Target, an S24 family peptidase from uncultured Alistipes sp.: MTQDKQNNWQRLEAVISWANMSINYFARHIGLPRGENLYQIRRGNNGISKDVAHRVVTRFPEISESWLLTGDGHMFANENLRGAQIPFFRLDVERFATQTLKLTPDELIVFPSVADCDMAMLYSSDAMTPRIPAGSIVFLKQIDPATIIPGEEYVISTGNVITLRRVRSAGDDKWRLESYNQERYDDWEMPRKEVLQAWRICGRMVLNS

Starting minibinder: MSIASFFRFPGRNITISRVLAPSYERVGPDRYTLRLILEDERGRVYTGELELTREQLEAMLRIIAEQ

The two are predicted to dock like this:
């Protein structure tokens, strides 16, 4: 893998160098009695413990604790929080016409990358009012349909239908799709095996006019 | 780093310029819902919602506080 993931000492050394300190001075600065803990990490005998990582970020809140522990993400916490371009679609989630979800996006939008979303769509239905009003932009992450958690909200595709509903169990082999707008929308059931794609909601945005 | 770098919708002519009122709620282990009242460059107001870890939430709150 050429993903530039650093080992434990490489990450700790990057912080020490950024702080412009010697190893022994850095150890005392973060509240360790001596540098031996850090030298053991340098030797490869120890990883970075939760205690060491916590001490570092207490003194240097600029540093991402999760990156220090795991190597994932960026060294600096605020660089892990940035905008990313994601595709935006105008989808008619209440249509029954055969549609492919392999669409050209209507535009690219900027949304915080840390939300871990694959796409966004304009939700034009009132089926999920008041919780998800018509005109909401919903931000979505595709999931394996086998991981659907009953009682939570999903966008579901069967190849003939794409819809946003709260998903409940209807026995072992069916889902019940519920709206929040029960005055206008009845529940309906479908076989679980007919779910081709599913997305969870990772964010939303709506105009308050 | 500005709030505008996080929320742009060019085809809808929306660039968020300011966060008016953040609030948050813990919804699980290391899982928070951040709710935002957002204002764009034209003065239009939006409600936004994100699901974040504690570290991500703290970073977002720092950026908002510095706007």
């Amino acid at each position: 893998m050429t993903q530039d993931k650093q080992n434990n000492w490489q990450r700790l050394e990057a912080v020490i160098s950024w702080a412009n300190m010697s190893i022994n001075y850095f150890a005392r600065h973060i509240g360790l009695p001596r540098g031996e803990n850090l030298y053991q990490i340098r030797r490869g005998n120890n990883g970075i413990s939760k205690d060491v990582a916590h001490r570092v970020v207490t003194r240097f809140p600029e540093i991402s604790e999760s990156w220090l522990l795991t190597g994932d993400g960026h060294m600096f916490a605020n660089e892990n929080l940035r905008g990313a371009q994601i595709p935006f679609f105008r989808l008619d989630v209440e249509r029954f016409a055969t549609q492919t979800l392999k669409l050209t996006p209507d535009e690219l939008i900027v949304f915080p990358s840390v939300a871990d979303c694959d796409m966004a769509m304009l939700y034009s239905s009132d089926a999920m009012t008041p919780r998800i009003p018509a005109g909401s932009i919903v931000f979505l992450k595709q999931i394996d349909p086998a991981t659907i958690i009953p009682g939570e909200e999903y966008v579901i595709s069967t190849g003939n239908v794409i819809t946003l509903r709260r998903v409940r169990s209807a026995g072992d082999d069916k889902w019940r799709l519920e709206s929040y707008n029960q005055e206008r929308y009845d529940d309906w059931e479908m076989p679980r095996k007919e779910v081709l794609q599913a997305w969870r909601i990772c964010g939303r945005m709506v105009l308050n006019s | 780093m500005s709030i505008a770098s996080f929320f742009r919708f060019p085809g809808r002519n929306i660039t968020i310029s300011r966060v008016l009122a953040p609030s948050y709620e813990r919804v699980g282990p290391d899982r928070y819902t951040l709710r935002l009242i957002l204002e764009d460059e034209r003065g239009r107001v939006y409600t936004g919602e994100l699901e974040l870890t504690r570290e991500q939430l703290e970073a977002m709150l720092r950026i908002i506080a510095e706007q």

All structures and effects described here are predictions from a structural model, unverified by experiment.

Trial 1 combined Leu50→Arg and Arg62→Lys. Strand residue Leu50 had packed against target Phe111, while helical Arg62 only grazed target Pro61 and Ala77. It seemed from the model that the pair was highly unfavorable to binding. No reliable pose emerged, and the starting design remained the current lead. Putting a charge against Phe111 was a plausible cause, though neither substitution was tested alone.

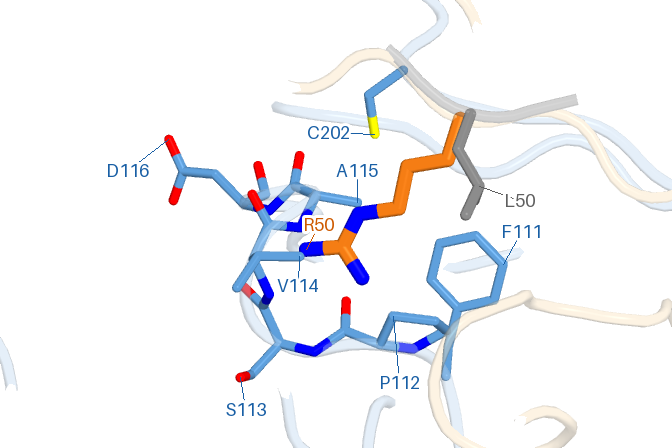
Leu50→Arg overlaid on the earlier pose near target Phe111 and Val114, with the old side chain gray, the new one orange and target residues blue. Throughout, dashed lines are the polar contacts of just the one model drawn; a bond that most other predictions lack is treated as absent in the text.

Trial 2 made Pro10→Arg and Arg44→Trp. Loop residue Pro10 had brushed target Glu107 and Leu108, and strand residue Arg44 had brushed target Leu207. The predicted effect on affinity was severely detrimental, and both were discarded. The complex could not be modelled with confidence, which such faint original contacts did not explain.

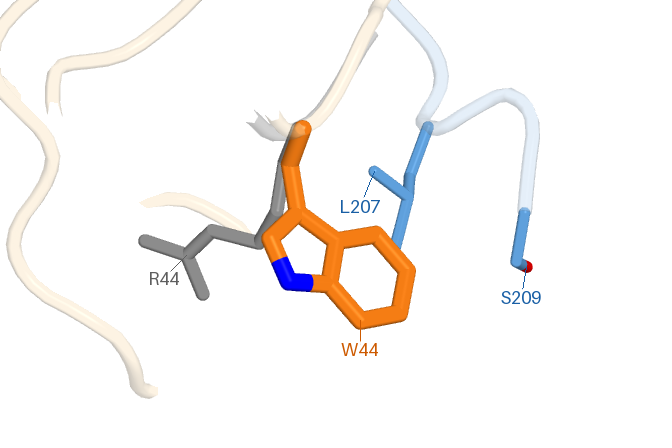
Arg44→Trp overlaid on the earlier pose near target Leu207 and Ser209.

Trial 3 made Glu49→Pro. This strand residue had formed a backbone hydrogen bond and a salt bridge with target Arg204. The substitution was predicted to leave a far poorer binder and was dropped. No dependable pose was found. Lacking both an amide hydrogen and a charge, proline probably disrupted strand pairing along with the salt bridge.

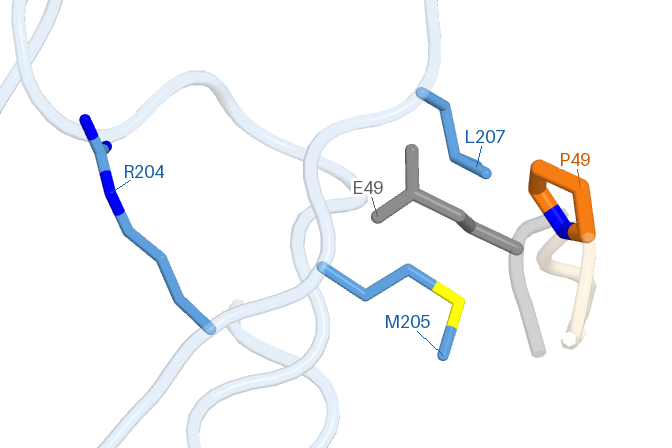
Glu49→Pro near target Arg204 and Met205.

Trial 4 paired Phe6→Trp with Ile64→Val. Loop residue Phe6 had rested on target Leu81, Arg82 and Pro112, while helical Ile64 had no stable contact. The variant's computed binding was indistinguishable from the current lead's, which stayed. Trp6 kept those partners, reached target Gly83 and formed a backbone hydrogen bond with target Phe111. The site apparently accepted a larger ring without rewarding it.

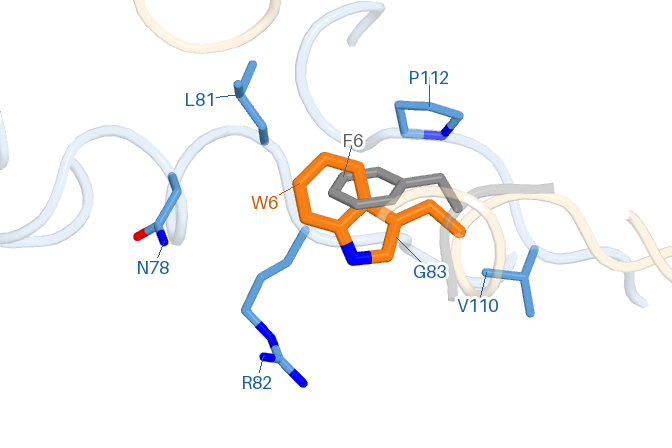
Phe6→Trp near target Leu81, Arg82 and Pro112.

Trial 5 made Ser5→Ile and Phe9→Leu in the same loop. Ser5 had grazed target Gly83 and Val110, and Phe9 had packed on target Ile109, Ile137, Phe139 and Met205. The model suggested about equal potency at binding the target, and neither was kept. Ile5 only skimmed Val110, while Leu9 met target Phe88 and Ile137. The pose shifted, and new packing by binder Leu52 and Met60 may have offset the losses.

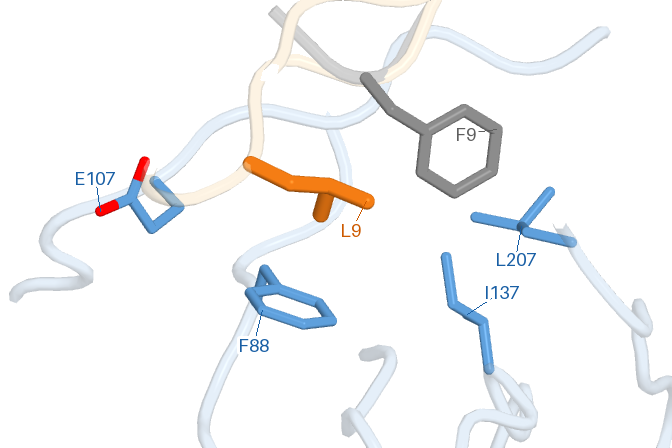
Phe9→Leu near target Phe88 and Ile137, with the old binder overlaid on the new pose.

Trial 6 combined Gly11→Arg and Val45→Thr. Loop residue Gly11 had hydrogen-bonded through its backbone to target Glu107, and strand residue Val45 had paired with the backbone of target Asn208. The pair seemed favorable to predicted binding, and the variant became the current lead. Both bonds survived, Arg11 packed against the oppositely charged Glu107, and Thr45 added a hydrogen bond to Asn208, presumably through its hydroxyl. Either substitution could have supplied the gain.

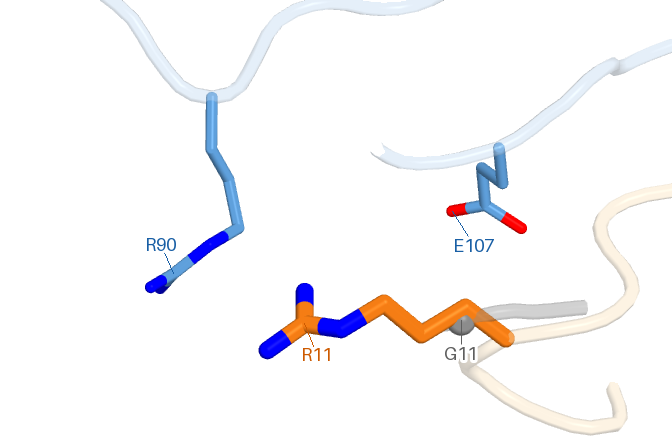
Gly11→Arg near target Glu107 and Arg90.

Trial 7 made Glu51→Leu, at a strand position that formed a salt bridge with target Arg200 in the current lead. The computed effect on affinity was beneficial, and the substitution was carried forward. Leu51 packed on target Cys202 and hydrogen-bonded to its backbone, suggesting that nonpolar packing and strand pairing outweighed the salt bridge. The pose also shifted, bringing binder Asn13 and Ile14 onto the target while Phe6 and Phe7 lost some packing.

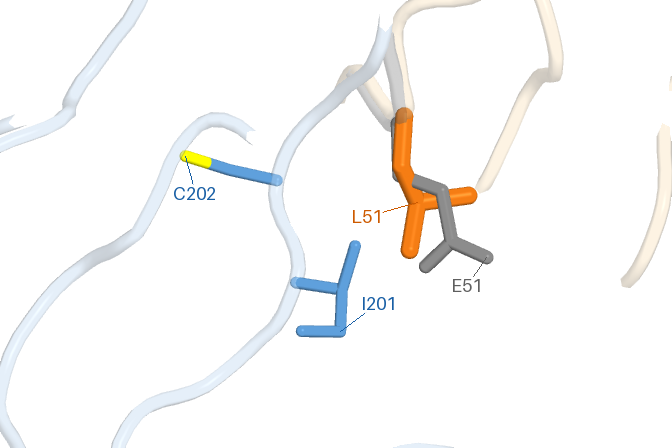
Glu51→Leu near target Ile201 and Cys202, with the old binder overlaid on the new pose.

Trial 8 made Asn13→Gly and Gly48→Ala. Loop residue Asn13 had packed on target Leu108 and hydrogen-bonded to its backbone, while strand residue Gly48 scarcely reached target Arg204 and Met205. The pair was predicted to leave binding essentially unchanged and was not adopted. In a shifted pose, Gly13 lost contact and Ala48 packed on Met205, so losses and gains may have cancelled.

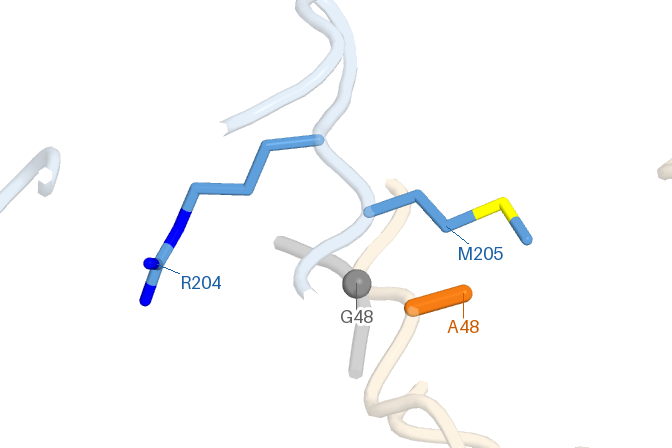
Gly48→Ala near target Arg204 and Met205.

Trial 9 made Ser5→Asp, at a loop position that now had no stable target contact. Modelled binding matched that of the current lead, which was retained. Asp5 also stayed clear of the target, probably leaving its charge little to act on.

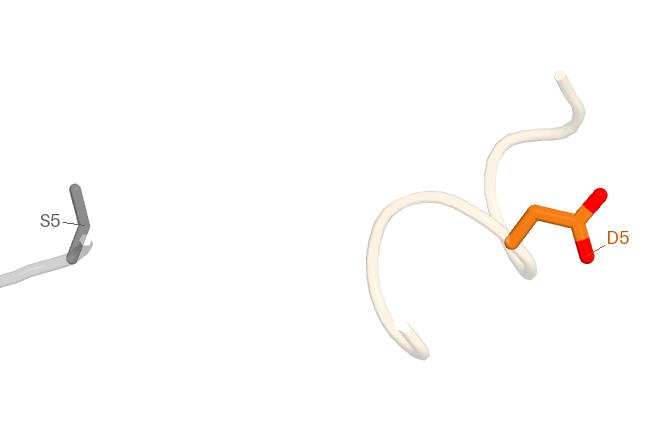
Ser5→Asp, with the old binder overlaid on the new pose and no target residue close enough to draw.

Trial 10 combined two strand substitutions, Arg31→Phe and Arg44→Gly. In the current lead, Arg31 formed a salt bridge with target Glu152, and Arg44 lay against target Leu207. The model suggested a less potent binder, so both arginines stayed. Neither replacement held a contact, and losing the charge pair, the packing or both could have caused the decline.

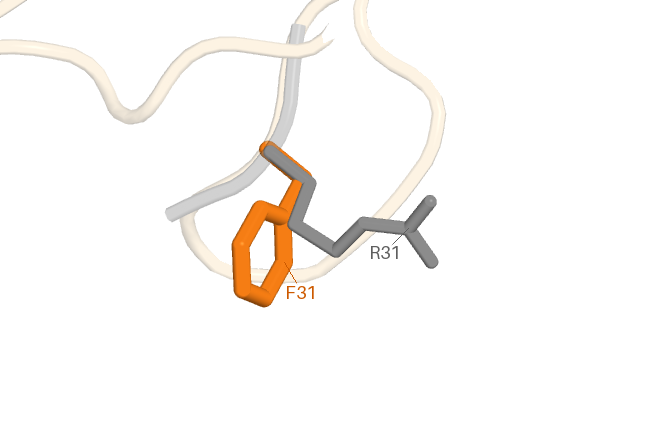
Arg31→Phe, with the old binder overlaid on the new pose and no target residue close enough to draw.

Trial 11 made Ile14→Leu. Loop residue Ile14 had packed on target Phe88, Ile109 and Met205 and formed backbone hydrogen bonds with target Leu108 and Val110. The substitution seemed inconsequential for predicted binding and was set aside. Yet Leu14 held no stable contact, and binder Asn13 also let go, suggesting that this stretch's contacts were dispensable.

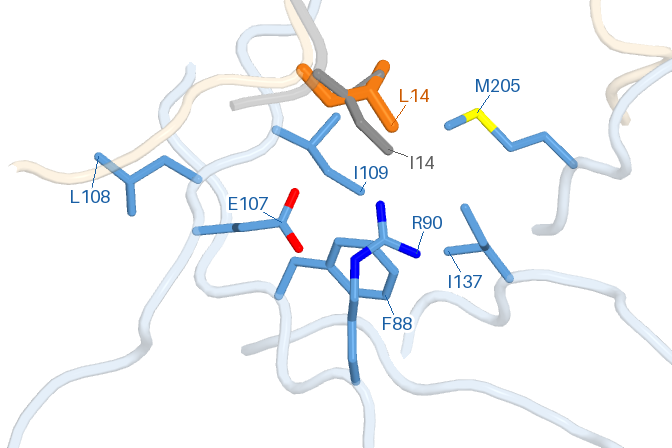
Ile14→Leu near target Phe88, Ile109 and Met205.

Trial 12 made Leu51→Met, where leucine had packed on target Cys202 and paired with its backbone. No appreciable effect on affinity was expected, and leucine stayed. Met51 preserved both interactions, so either nonpolar side chain appeared to serve.

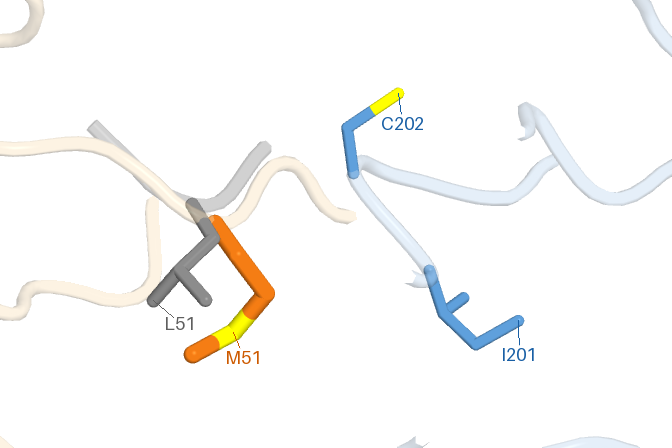
Leu51→Met near target Ile201 and Cys202.

Trial 13 paired Ile16→Arg with Leu51→Glu. Loop residue Ile16 had packed on target Phe111 and bonded to the backbone of target Val110, while Leu51 engaged target Cys202. The pair was predicted to leave a much poorer binder and was rejected. The pose shifted and Arg16 lost contact. Glu51 still touched Cys202 and regained the salt bridge to target Arg200, but lacked the backbone bond. Reversing trial 7 probably cost something, and Arg16 may have added to the loss.

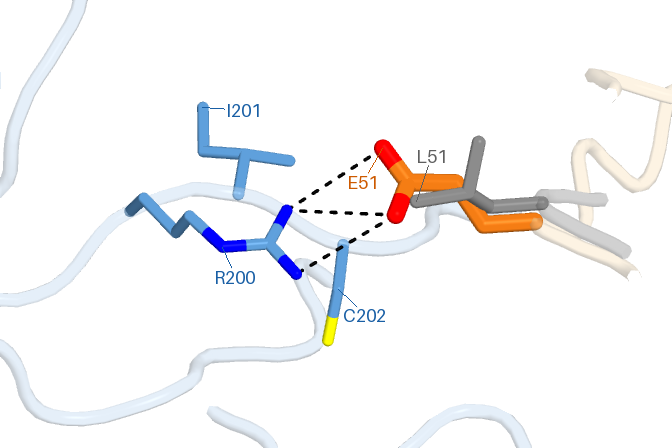
Leu51→Glu near target Arg200 and Cys202, with the old binder overlaid on the new pose.

Trial 14 combined Ser5→Asp and Gly48→Leu. Ser5 had no stable contact, and Gly48 had only skimmed target Arg204 and Met205. Computed binding was superior, and the variant became the current lead. Leu48 reached target Phe139, while Asp5 merely grazed target Val110. As the pose shifted, binder Phe6 gained packing and Asn13 and Ile14 lost contacts. Since Asp5 alone had been neutral, leucine was the likelier source of the gain, perhaps filling space that glycine and alanine could not.

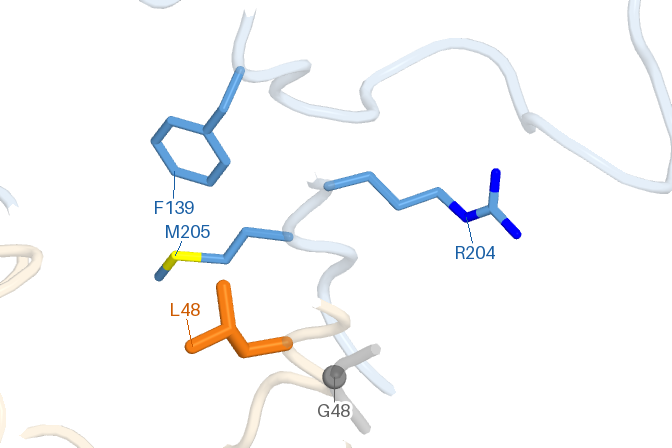
Gly48→Leu near target Phe139 and Met205, with the old binder overlaid on the new pose.

Trial 15 made Phe9→Met. Loop residue Phe9 had packed on target Phe88, Ile109, Ile137, Phe139 and Met205. The model suggested a far less potent binder, and phenylalanine stayed. Met9 lost both aromatic partners, while binder Phe7 lost Phe139 and binder Leu38 lost Met205. The ring probably supported the surrounding cluster in this pose, although leucine had been tolerated alongside Ile5 in an earlier design.

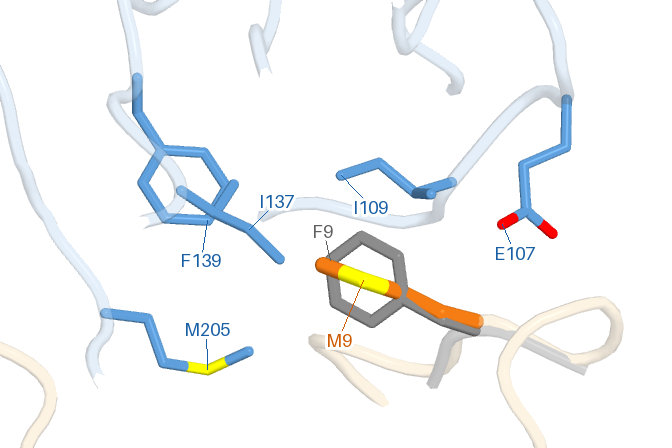
Phe9→Met near target Ile109, Ile137, Phe139 and Met205.

The best design came from trial 14 and carried Ser5→Asp, Gly11→Arg, Val45→Thr, Gly48→Leu and Glu51→Leu. Its interface was modelled with confidence, and it was predicted to bind far better than the starting design.

Final sequence: MSIADFFRFPRRNITISRVLAPSYERVGPDRYTLRLILEDERGRTYTLELLLTREQLEAMLRIIAEQ

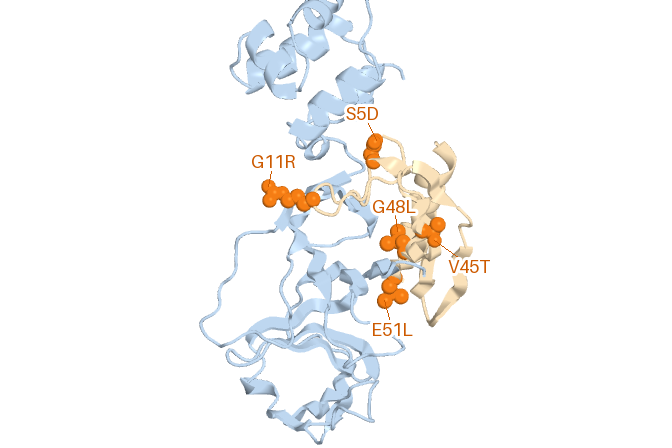
The final complex, with the target pale blue, the binder pale orange and the side chains that differ from the start as orange spheres.

The predictions favored a binder strand paired through positions 45, 47, 49 and 51 with target Asn208, Val206, Arg204 and Cys202. Along it, they favored Glu49 opposite target Arg204, leucine at 48 against target Phe139, leucine at 50 against target Phe111, and leucine or methionine at 51. Binder Phe6, Phe7 and Phe9 covered the hydrophobic surface spanning target Phe88, Ile109 to Pro112, Ile137 and Phe139, while the helix rested on target Val114 and Arg82. Polar contacts completed the preferred interface, with Arg11, Arg31 and Thr45 meeting target Glu107, Glu152 and Asn208, though none was tested alone.

The predictions argued against proline in the pairing strand, glutamate at 51 and methionine at 9. Less certainly, since they came from paired substitutions, they also argued against placing arginine at 16 or 50, beside target Phe111, and against replacing Pro10, Arg31 or Arg44.